# Tuning a minibinder against a cyanobacterial DUF1818 protein

The surface to be covered is a helix, a loop and a neighbouring β-strand on a DUF1818 domain-containing protein from Cyanophyceae. A 66-residue minibinder pairs its second strand with that target strand and lays its first helix against the target helix. All structures and binding effects described here are computed, not measured.

Target sequence: MERLIKSGDGWRIGWNPNAAKYQGLVGTDDWAVELTAAEIDDFCRLLAQLADTMKQLTAELMDEEKIACEAESDLLWMEVEGYPQKYSLRFILNSGRCAEGKWPASAVPGLLQATRMLKVF

Starting binder: QDEAEIYLRSGGERIRIKLSSGSLELLKAIVRVFMRLYKSFELDYRHGDRVLHIRYDEDGLEIEEQ

Computed backbone of the complex, before any changes:
Amino acid sequence: MERLIKSGDGWRIGWNPNAAKYQGLVGTDDWAVELTAAEIDDFCRLLAQLADTMKQLTAELMDEEKIACEAESDLLWMEVEGYPQKYSLRFILNSGRCAEGKWPASAVPGLLQATRMLKVF
Amino acid sequence: QDEAEIYLRSGGERIRIKLSSGSLELLKAIVRVFMRLYKSFELDYRHGDRVLHIRYDEDGLEIEEQ
């Protein structure tokens, strides 16, 4: 499996299966956080879960207000905030490292698509 | 207080939704969303002094006010 780096406007994601500890990387143009394989798996899973929830909320025609949706695993906490069609993202690792990251709403669609493509590999 | 909170649990998955206002119509819409996304869940709704516990599974939907 070869090393993969994908990037777009305001986001980047990396995968290096040969790394000793931190096989995953998520970030923006300005910063990145190294993740273990389990952490990036949870990152991708939770983001998909929250994105699916926001997509379904759009379909119900109920949302004229800002909302925040949170999800968590033993490894990290994640939140999307804004409107179902346009929301920002942030996460916090639950490990002793306590790293965190935030993406503006403009970056979230590209990041979401990239995380889905990562799971194909 | 006009803010509301929904806390959903399904297997090991947990989702919390914070809303700037609460209404039963908004709660119903969100429950419909979760019924499409999950085969079963437990959900707590809190708005002011009102607390509802909602359970959904193969037998249907059950609502209990605390």

At the start, binder Arg16 and Lys18 form backbone hydrogen bonds with target Glu70 and Ala68, while Ile15, Ile17 and Leu19 rest against target Gln49, Cys69 and Ile67. From the binder helix, Arg32 and Arg36 form salt bridges with target Glu60.

Every binder residue discussed is numbered below 40, and every target residue above 40. Each mutant is made from, and compared with, the working design, meaning the best design so far.

## 1. p.Glu13Gln + p.Arg14Glu + p.Leu26Phe

Applied to the starting design, these mutations are predicted to disfavor binding. Gln13 loses the hydrogen bond that Glu13 makes to target Gln49, and Glu14 puts a negative charge near target Glu70 and Glu72. Either could outweigh the new contact between Phe26 and target Glu65. The starting design stays.

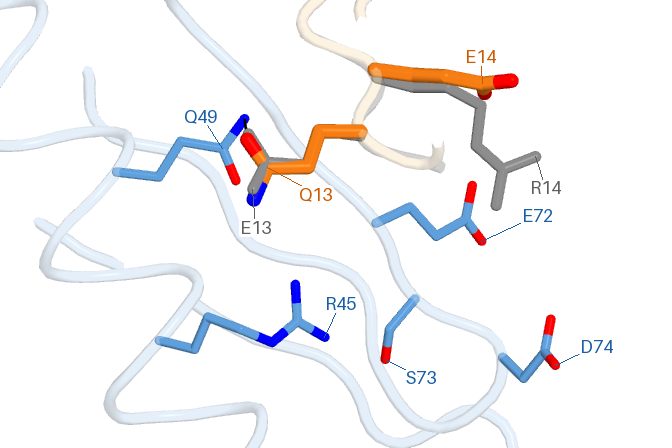
p.Arg14Glu and p.Glu13Gln near target Arg45, Gln49 and Glu72, with old side chains gray, new ones orange and target residues blue. These views use one predicted model apiece and draw its polar contacts as dashes; the text counts only contacts that most of the models share.

## 2. p.Val33Tyr

With p.Val33Tyr, predicted binding worsens. Valine sits against Gln56, Leu57 and Glu60 on the target helix. Tyrosine keeps Gln56 and hydrogen-bonds to the Thr53 backbone, but binder Arg32 loses its salt bridge and Leu37 its packing. Despite gains elsewhere, the large ring seems to disturb how the helices meet, and it is dropped.

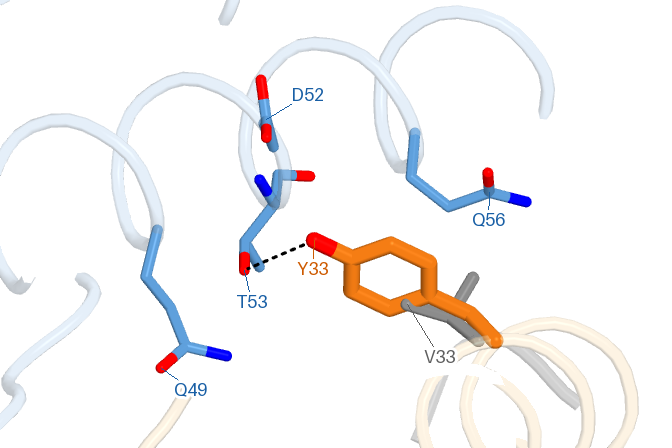
p.Val33Tyr near target Thr53 and Gln56, with the old binder laid onto the new pose.

## 3. p.Glu13Ala + p.Arg16Ile + p.Ile17Glu

What this mutant does to modelled binding is reduce it sharply. No reliable bound arrangement emerges, so only the old contacts offer clues. Ala13 cannot keep the side-chain hydrogen bond to target Gln49, and Glu17 brings a charge where isoleucine covers target Cys69, probably a costly place to shed water. None is kept.

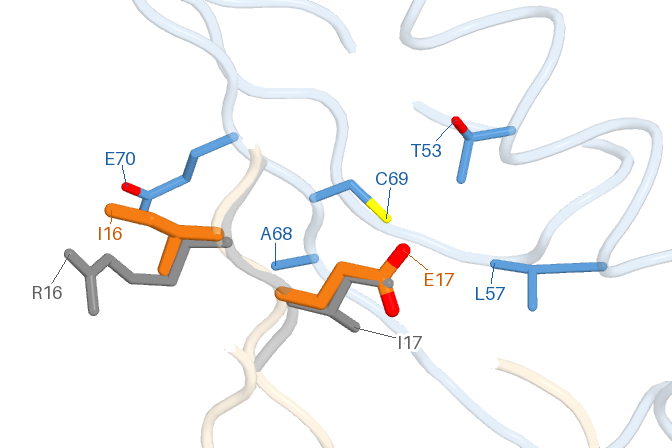
p.Arg16Ile and p.Ile17Glu with target Ala68, Cys69 and Glu70.

## 4. p.Ser21Arg + p.Ile30Gly + p.Phe34Asn

The prediction for this trio is a large setback, and it is discarded. The binder can no longer be placed with confidence. The serine that hydrogen-bonds to target Glu65 is gone, as are two hydrophobic helix residues that graze target Leu57 and Thr53. Glycine and asparagine may also destabilize the binder helix.

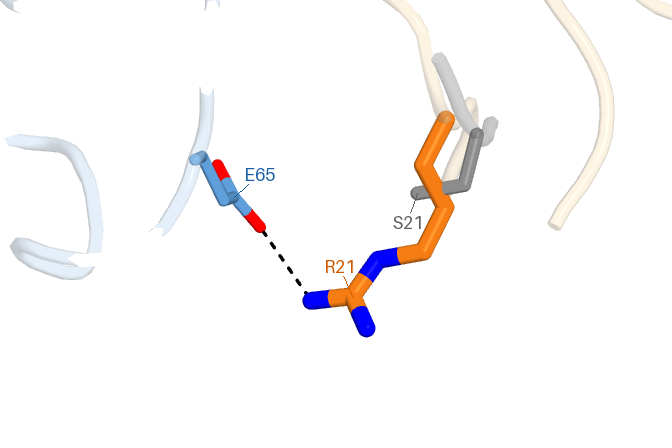
p.Ser21Arg beside target Glu65.

## 5. p.Lys18Asn + p.Ser21Gly + p.Val33Asn

This mutant's predicted grip is far looser than before, and its position on the target is uncertain. It removes the side chains behind a salt bridge to target Glu70, a hydrogen bond to Glu65 and nonpolar contact with Leu57. Weakening strand, loop and helix together is plausibly too much, and the working design stands.

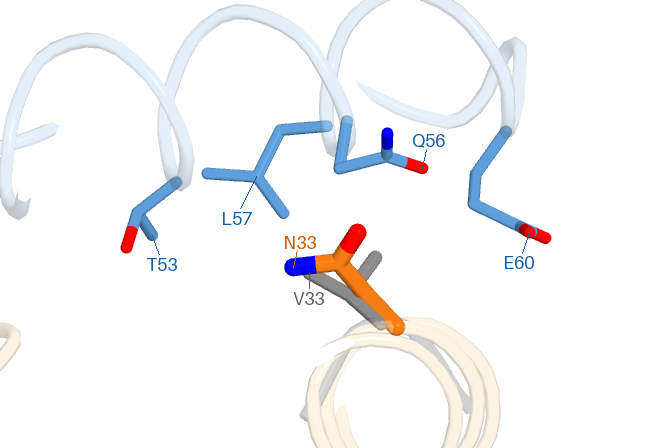
p.Val33Asn near target Gln56, Leu57 and Glu60, with the mutant laid onto the earlier design's pose.

## 6. p.Arg16Glu + p.Ile17Lys + p.Leu19Glu

Applied to the working design, this set strongly disfavors computed binding and yields no dependable complex. Ile17 and Leu19, which cover target Cys69 and Ile67, both become charged, while Glu16 would face the like charge of target Glu70. Charge burial and repulsion are likely causes. The set is rejected.

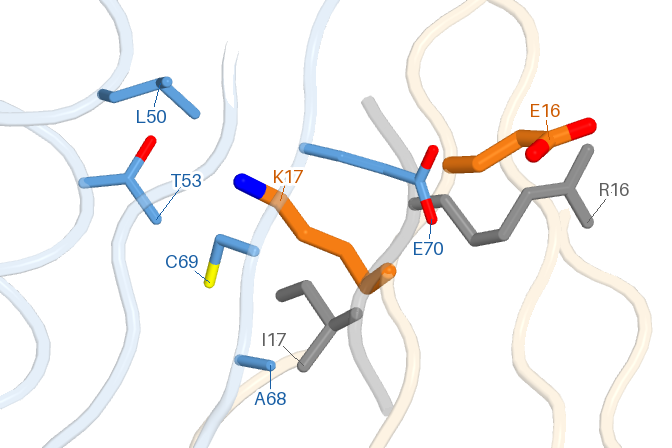
p.Arg16Glu and p.Ile17Lys with target Ala68, Cys69 and Glu70.

## 7. p.Ile15Tyr + p.Ile17Val + p.Leu19Phe

For these three strand mutations, predicted binding worsens. Tyr15 hydrogen-bonds to target Gln49 and touches Ala71, Val17 stays on Cys69, and Phe19 shifts from Ile67 to Glu65. New polar contacts appear along the strand, but binder Glu13 loses its hydrogen bond and the helix loses some packing. This mixed exchange reveals no single cause, and the mutant is set aside.

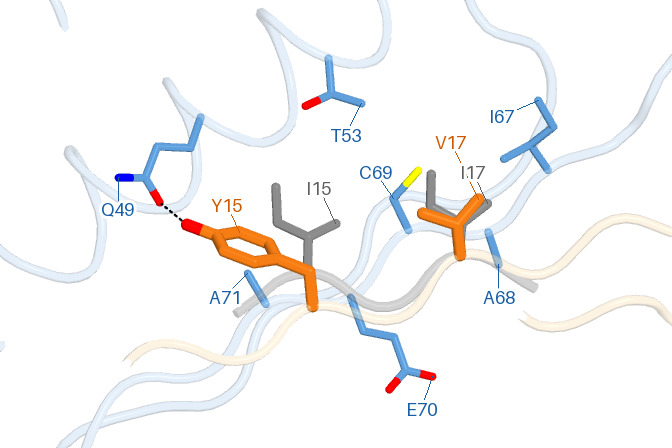
p.Ile15Tyr and p.Ile17Val near target Gln49, Cys69 and Ala71.

## 8. p.Glu13Asn + p.Ser21His + p.Ile30Asn

The expected effect of this mutant is to reduce binding. Asn13 hydrogen-bonds to target Arg45 instead of Gln49, His21 loses the bond to Glu65, and Asn30 sets a polar amide beside Leu57. A new salt bridge from binder Arg16 to target Glu70 apparently cannot compensate, so nothing is carried forward.

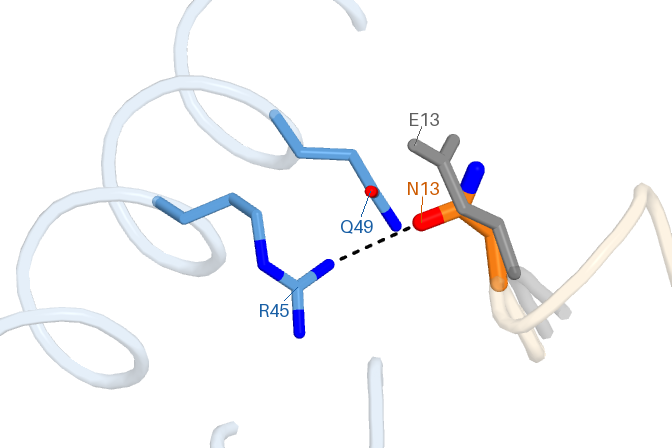
p.Glu13Asn with target Arg45 and Gln49.

## 9. p.Val33Ala

For p.Val33Ala, the prediction is an improvement. Alanine gives up target Glu60 but still touches Gln56 and Leu57. Around it, binder Ile30, Arg32 and Phe34 settle against target Leu57, Glu60 and Thr53, respectively. A smaller side chain probably lets the helices sit closer, which also fits the tyrosine result. This mutant becomes the working design.

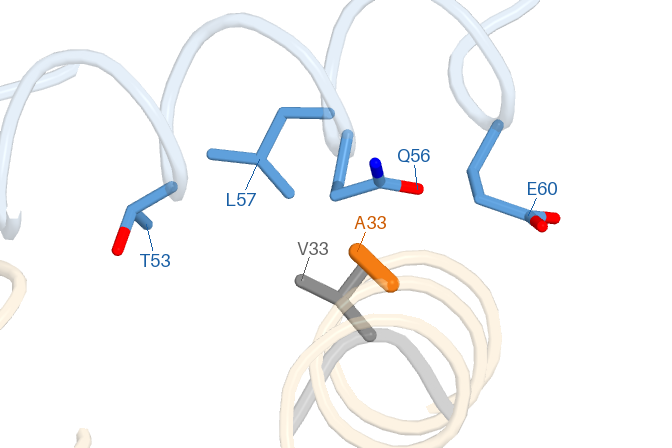
p.Val33Ala facing target Thr53, Gln56, Leu57 and Glu60.

## 10. p.Ile15Leu

The modelled grip of p.Ile15Leu is about as tight as before. Isoleucine only brushes target Gln49 in the working design, and leucine meets it more fully, but binder Phe34 loses its packing against Thr53. These similar hydrophobic residues appear interchangeable here, and Ile15 stays.

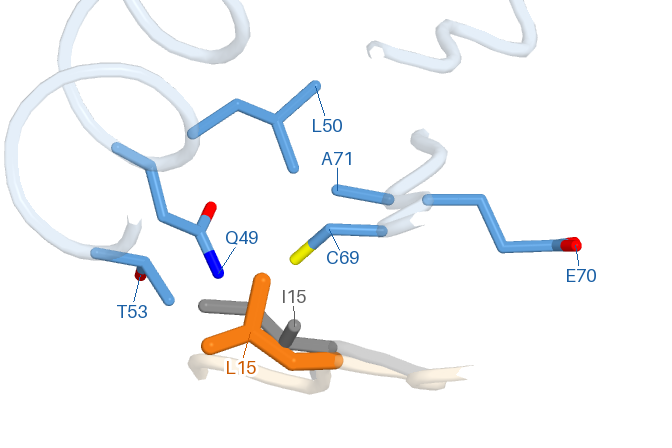
p.Ile15Leu near target Gln49, Thr53 and Cys69.

## 11. p.Phe34Asn

Introduced into the working design, p.Phe34Asn is predicted to disfavor binding strongly. Phenylalanine leans on target Thr53, whereas asparagine makes no lasting contact. That loss seems small for so large an effect, so the ring may also support the binder's own core, or asparagine may suit the helix poorly. Phe34 is retained.

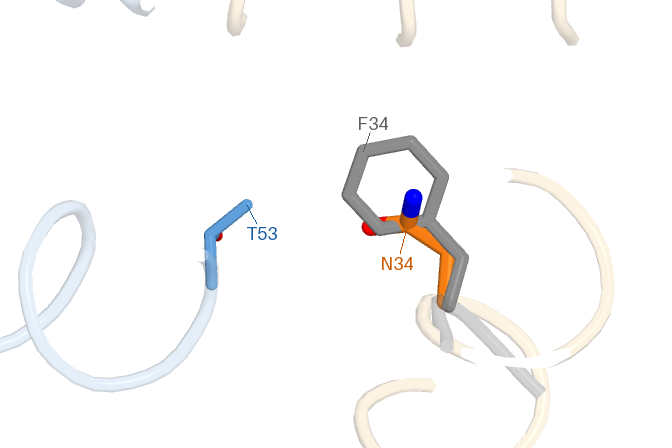
p.Phe34Asn beside target Thr53.

## 12. p.Arg14Pro + p.Ile17Met + p.Phe34Gln

With this combination, computed binding holds about level. Pro14, like the arginine, hardly engages the target, Met17 reaches Ile67 as well as Cys69, and Gln34 only skims Thr53 and Leu57. Binder Glu13 gains a salt bridge to target Arg45.

Phe34 is therefore replaceable in this setting, perhaps because glutamine suits a helix better than asparagine does, or because the other mutations compensate. The working design is unchanged.

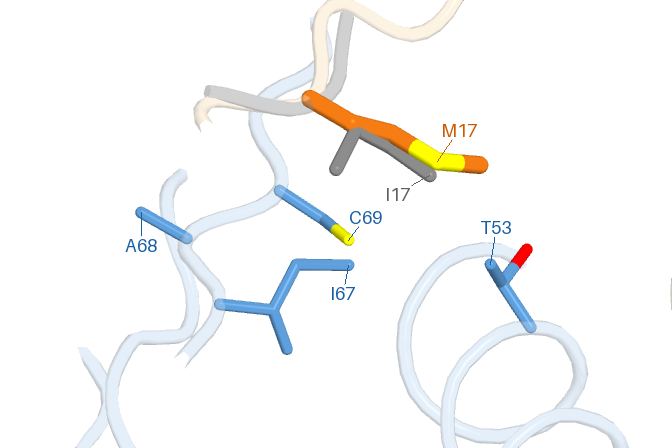
p.Ile17Met near target Ile67 and Cys69.

## 13. p.Ile17Met + p.Ser20Ala + p.Leu26Val

What this mutant does to predicted binding is improve it. Met17 keeps the contact with target Cys69. Ser20 has no stable partner in the working design, but Ala20 forms backbone hydrogen bonds with target Glu65 and Lys66, and binder Ser21 also bonds to Glu65. Val26 keeps Glu65 and, along with binder Ala29, picks up target Leu61.

A closer fit to the target loop seems to outweigh the lost salt bridge from Lys18 to Glu70. No mutation can be credited alone, and all three are carried forward.

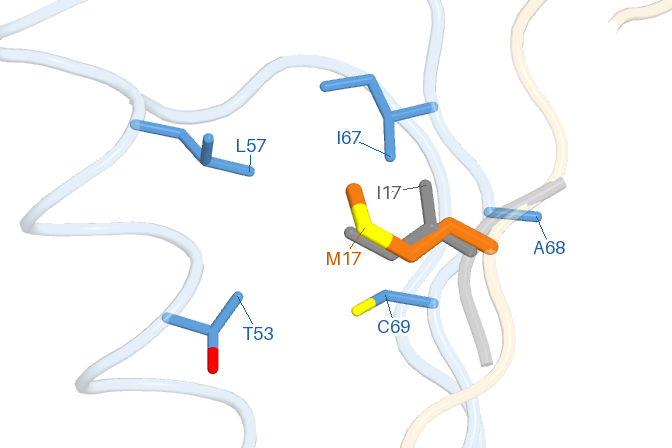
p.Ile17Met among target Thr53, Leu57, Ile67 and Cys69.

## 14. p.Ile15Leu + p.Lys18Arg + p.Leu19Phe

In sum, these mutations are a predicted improvement. Leu15 extends from target Gln49 to Thr53 and Cys69. Arg18 keeps the backbone bond to Ala68, lies against that residue, and forms salt bridges with Glu70 and Glu79, as its broad guanidinium group allows. Phe19 covers Glu65 as well as Ile67, although binder Ala20 loses its backbone bonds.

Leu15 is neutral alone in mutant 10 and Phe19 belongs to the unfavorable mutant 7, which points toward Arg18 or the changed surroundings without proving either. All three enter the working design.

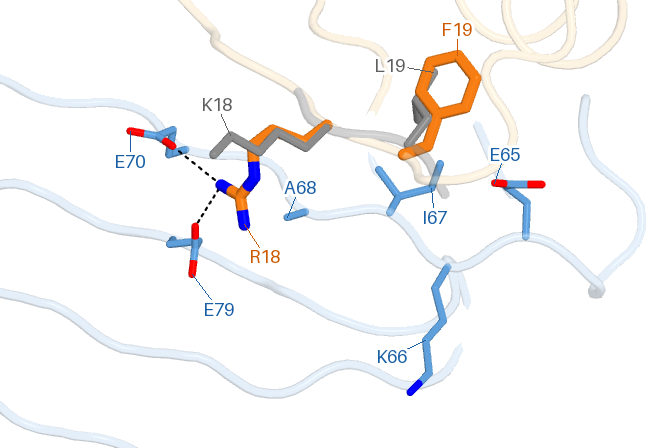
p.Lys18Arg and p.Leu19Phe with target Glu65, Ile67, Glu70 and Glu79.

## 15. p.Arg16Val + p.Arg18Asn + p.Ile30Val

This mutant's grip is computed to be looser than before. Val16 and Asn18 preserve the backbone pairing, and Val30 still meets target Leu57. The short, neutral Asn18, however, loses the packing against Ala68 and the salt bridges to Glu70 and Glu79. Removing positive charge beside this acidic patch is the likeliest cost, and the mutant is dropped.

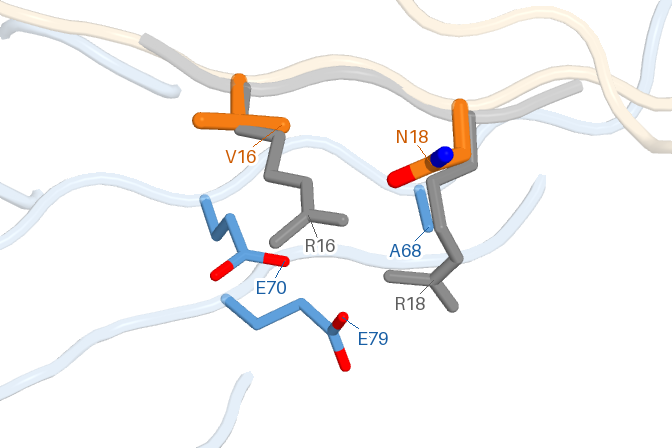
p.Arg18Asn and p.Arg16Val with target Ala68, Glu70 and Glu79.

## 16. p.Glu13Tyr + p.Ala33Arg + p.Arg36Leu

Applied to the working design, this set heavily disfavors modelled binding. Tyr13 rests on target Gln49 and Arg33 gains a salt bridge to Glu60, but Leu36 lets go of Gln56. Binder Ala29, Arg32 and Leu37 also lose packing contacts. As in mutant 2, bulk at position 33 may wedge the helices apart. The set is not kept.

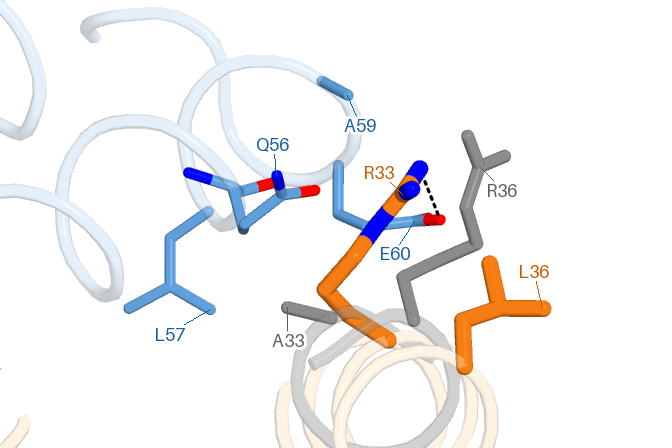
p.Ala33Arg and p.Arg36Leu near target Gln56, Leu57 and Glu60.

## 17. p.Arg14Glu + p.Val26Ile + p.Phe34Pro

With these mutations, expected binding worsens. Glu14 gains a backbone hydrogen bond to target Gln49, but Ile26 loses Leu61 and Pro34 has no lasting contact. Proline lacks the amide hydrogen a helix needs, which may explain why binder Ile30 leaves target Leu57 and Arg32 loses its salt bridge to Glu60. The working design stands.

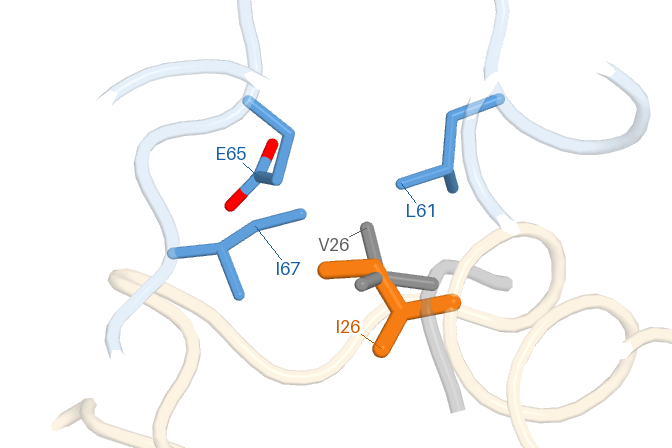
p.Val26Ile with target Leu61, Glu65 and Ile67.

## What this target wants from a binder

The best design is mutant 14, which is predicted to bind far better than the start and has a confidently modelled interface. It carries p.Ile15Leu + p.Ile17Met + p.Lys18Arg + p.Leu19Phe + p.Ser20Ala + p.Leu26Val + p.Val33Ala.

Final binder: QDEAEIYLRSGGERLRMRFASGSLEVLKAIVRAFMRLYKSFELDYRHGDRVLHIRYDEDGLEIEEQ

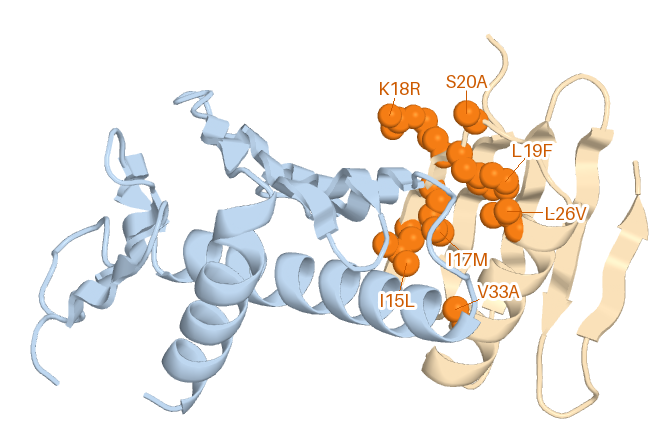
The final complex, with the target pale blue, the binder pale orange and side chains that differ from the start as orange spheres.

The predictions favor a binder strand whose positions 16 and 18 pair by backbone with target Glu70 and Ala68. Hydrophobic Leu15, Met17 and Phe19 cover the surface around target Cys69 and Ile67, while a long, positive side chain at 18 reaches Glu70 and Glu79. In the binder loop, Ser21 supplies hydrogen bonding to target Glu65.

On the helix, they favor a small residue at 33, with nonpolar Val26, Ala29, Ile30 and Leu37 lying along target Leu61, Leu57 and Thr53. Arg32 complements target Glu60, and Arg36 rests against Gln56.

The clearest things to avoid are bulk at 33 and asparagine at 34. Combined mutants also argue, less directly, against charges at 17 and 19, glutamate at 14 and 16, and glycine or proline within the helix.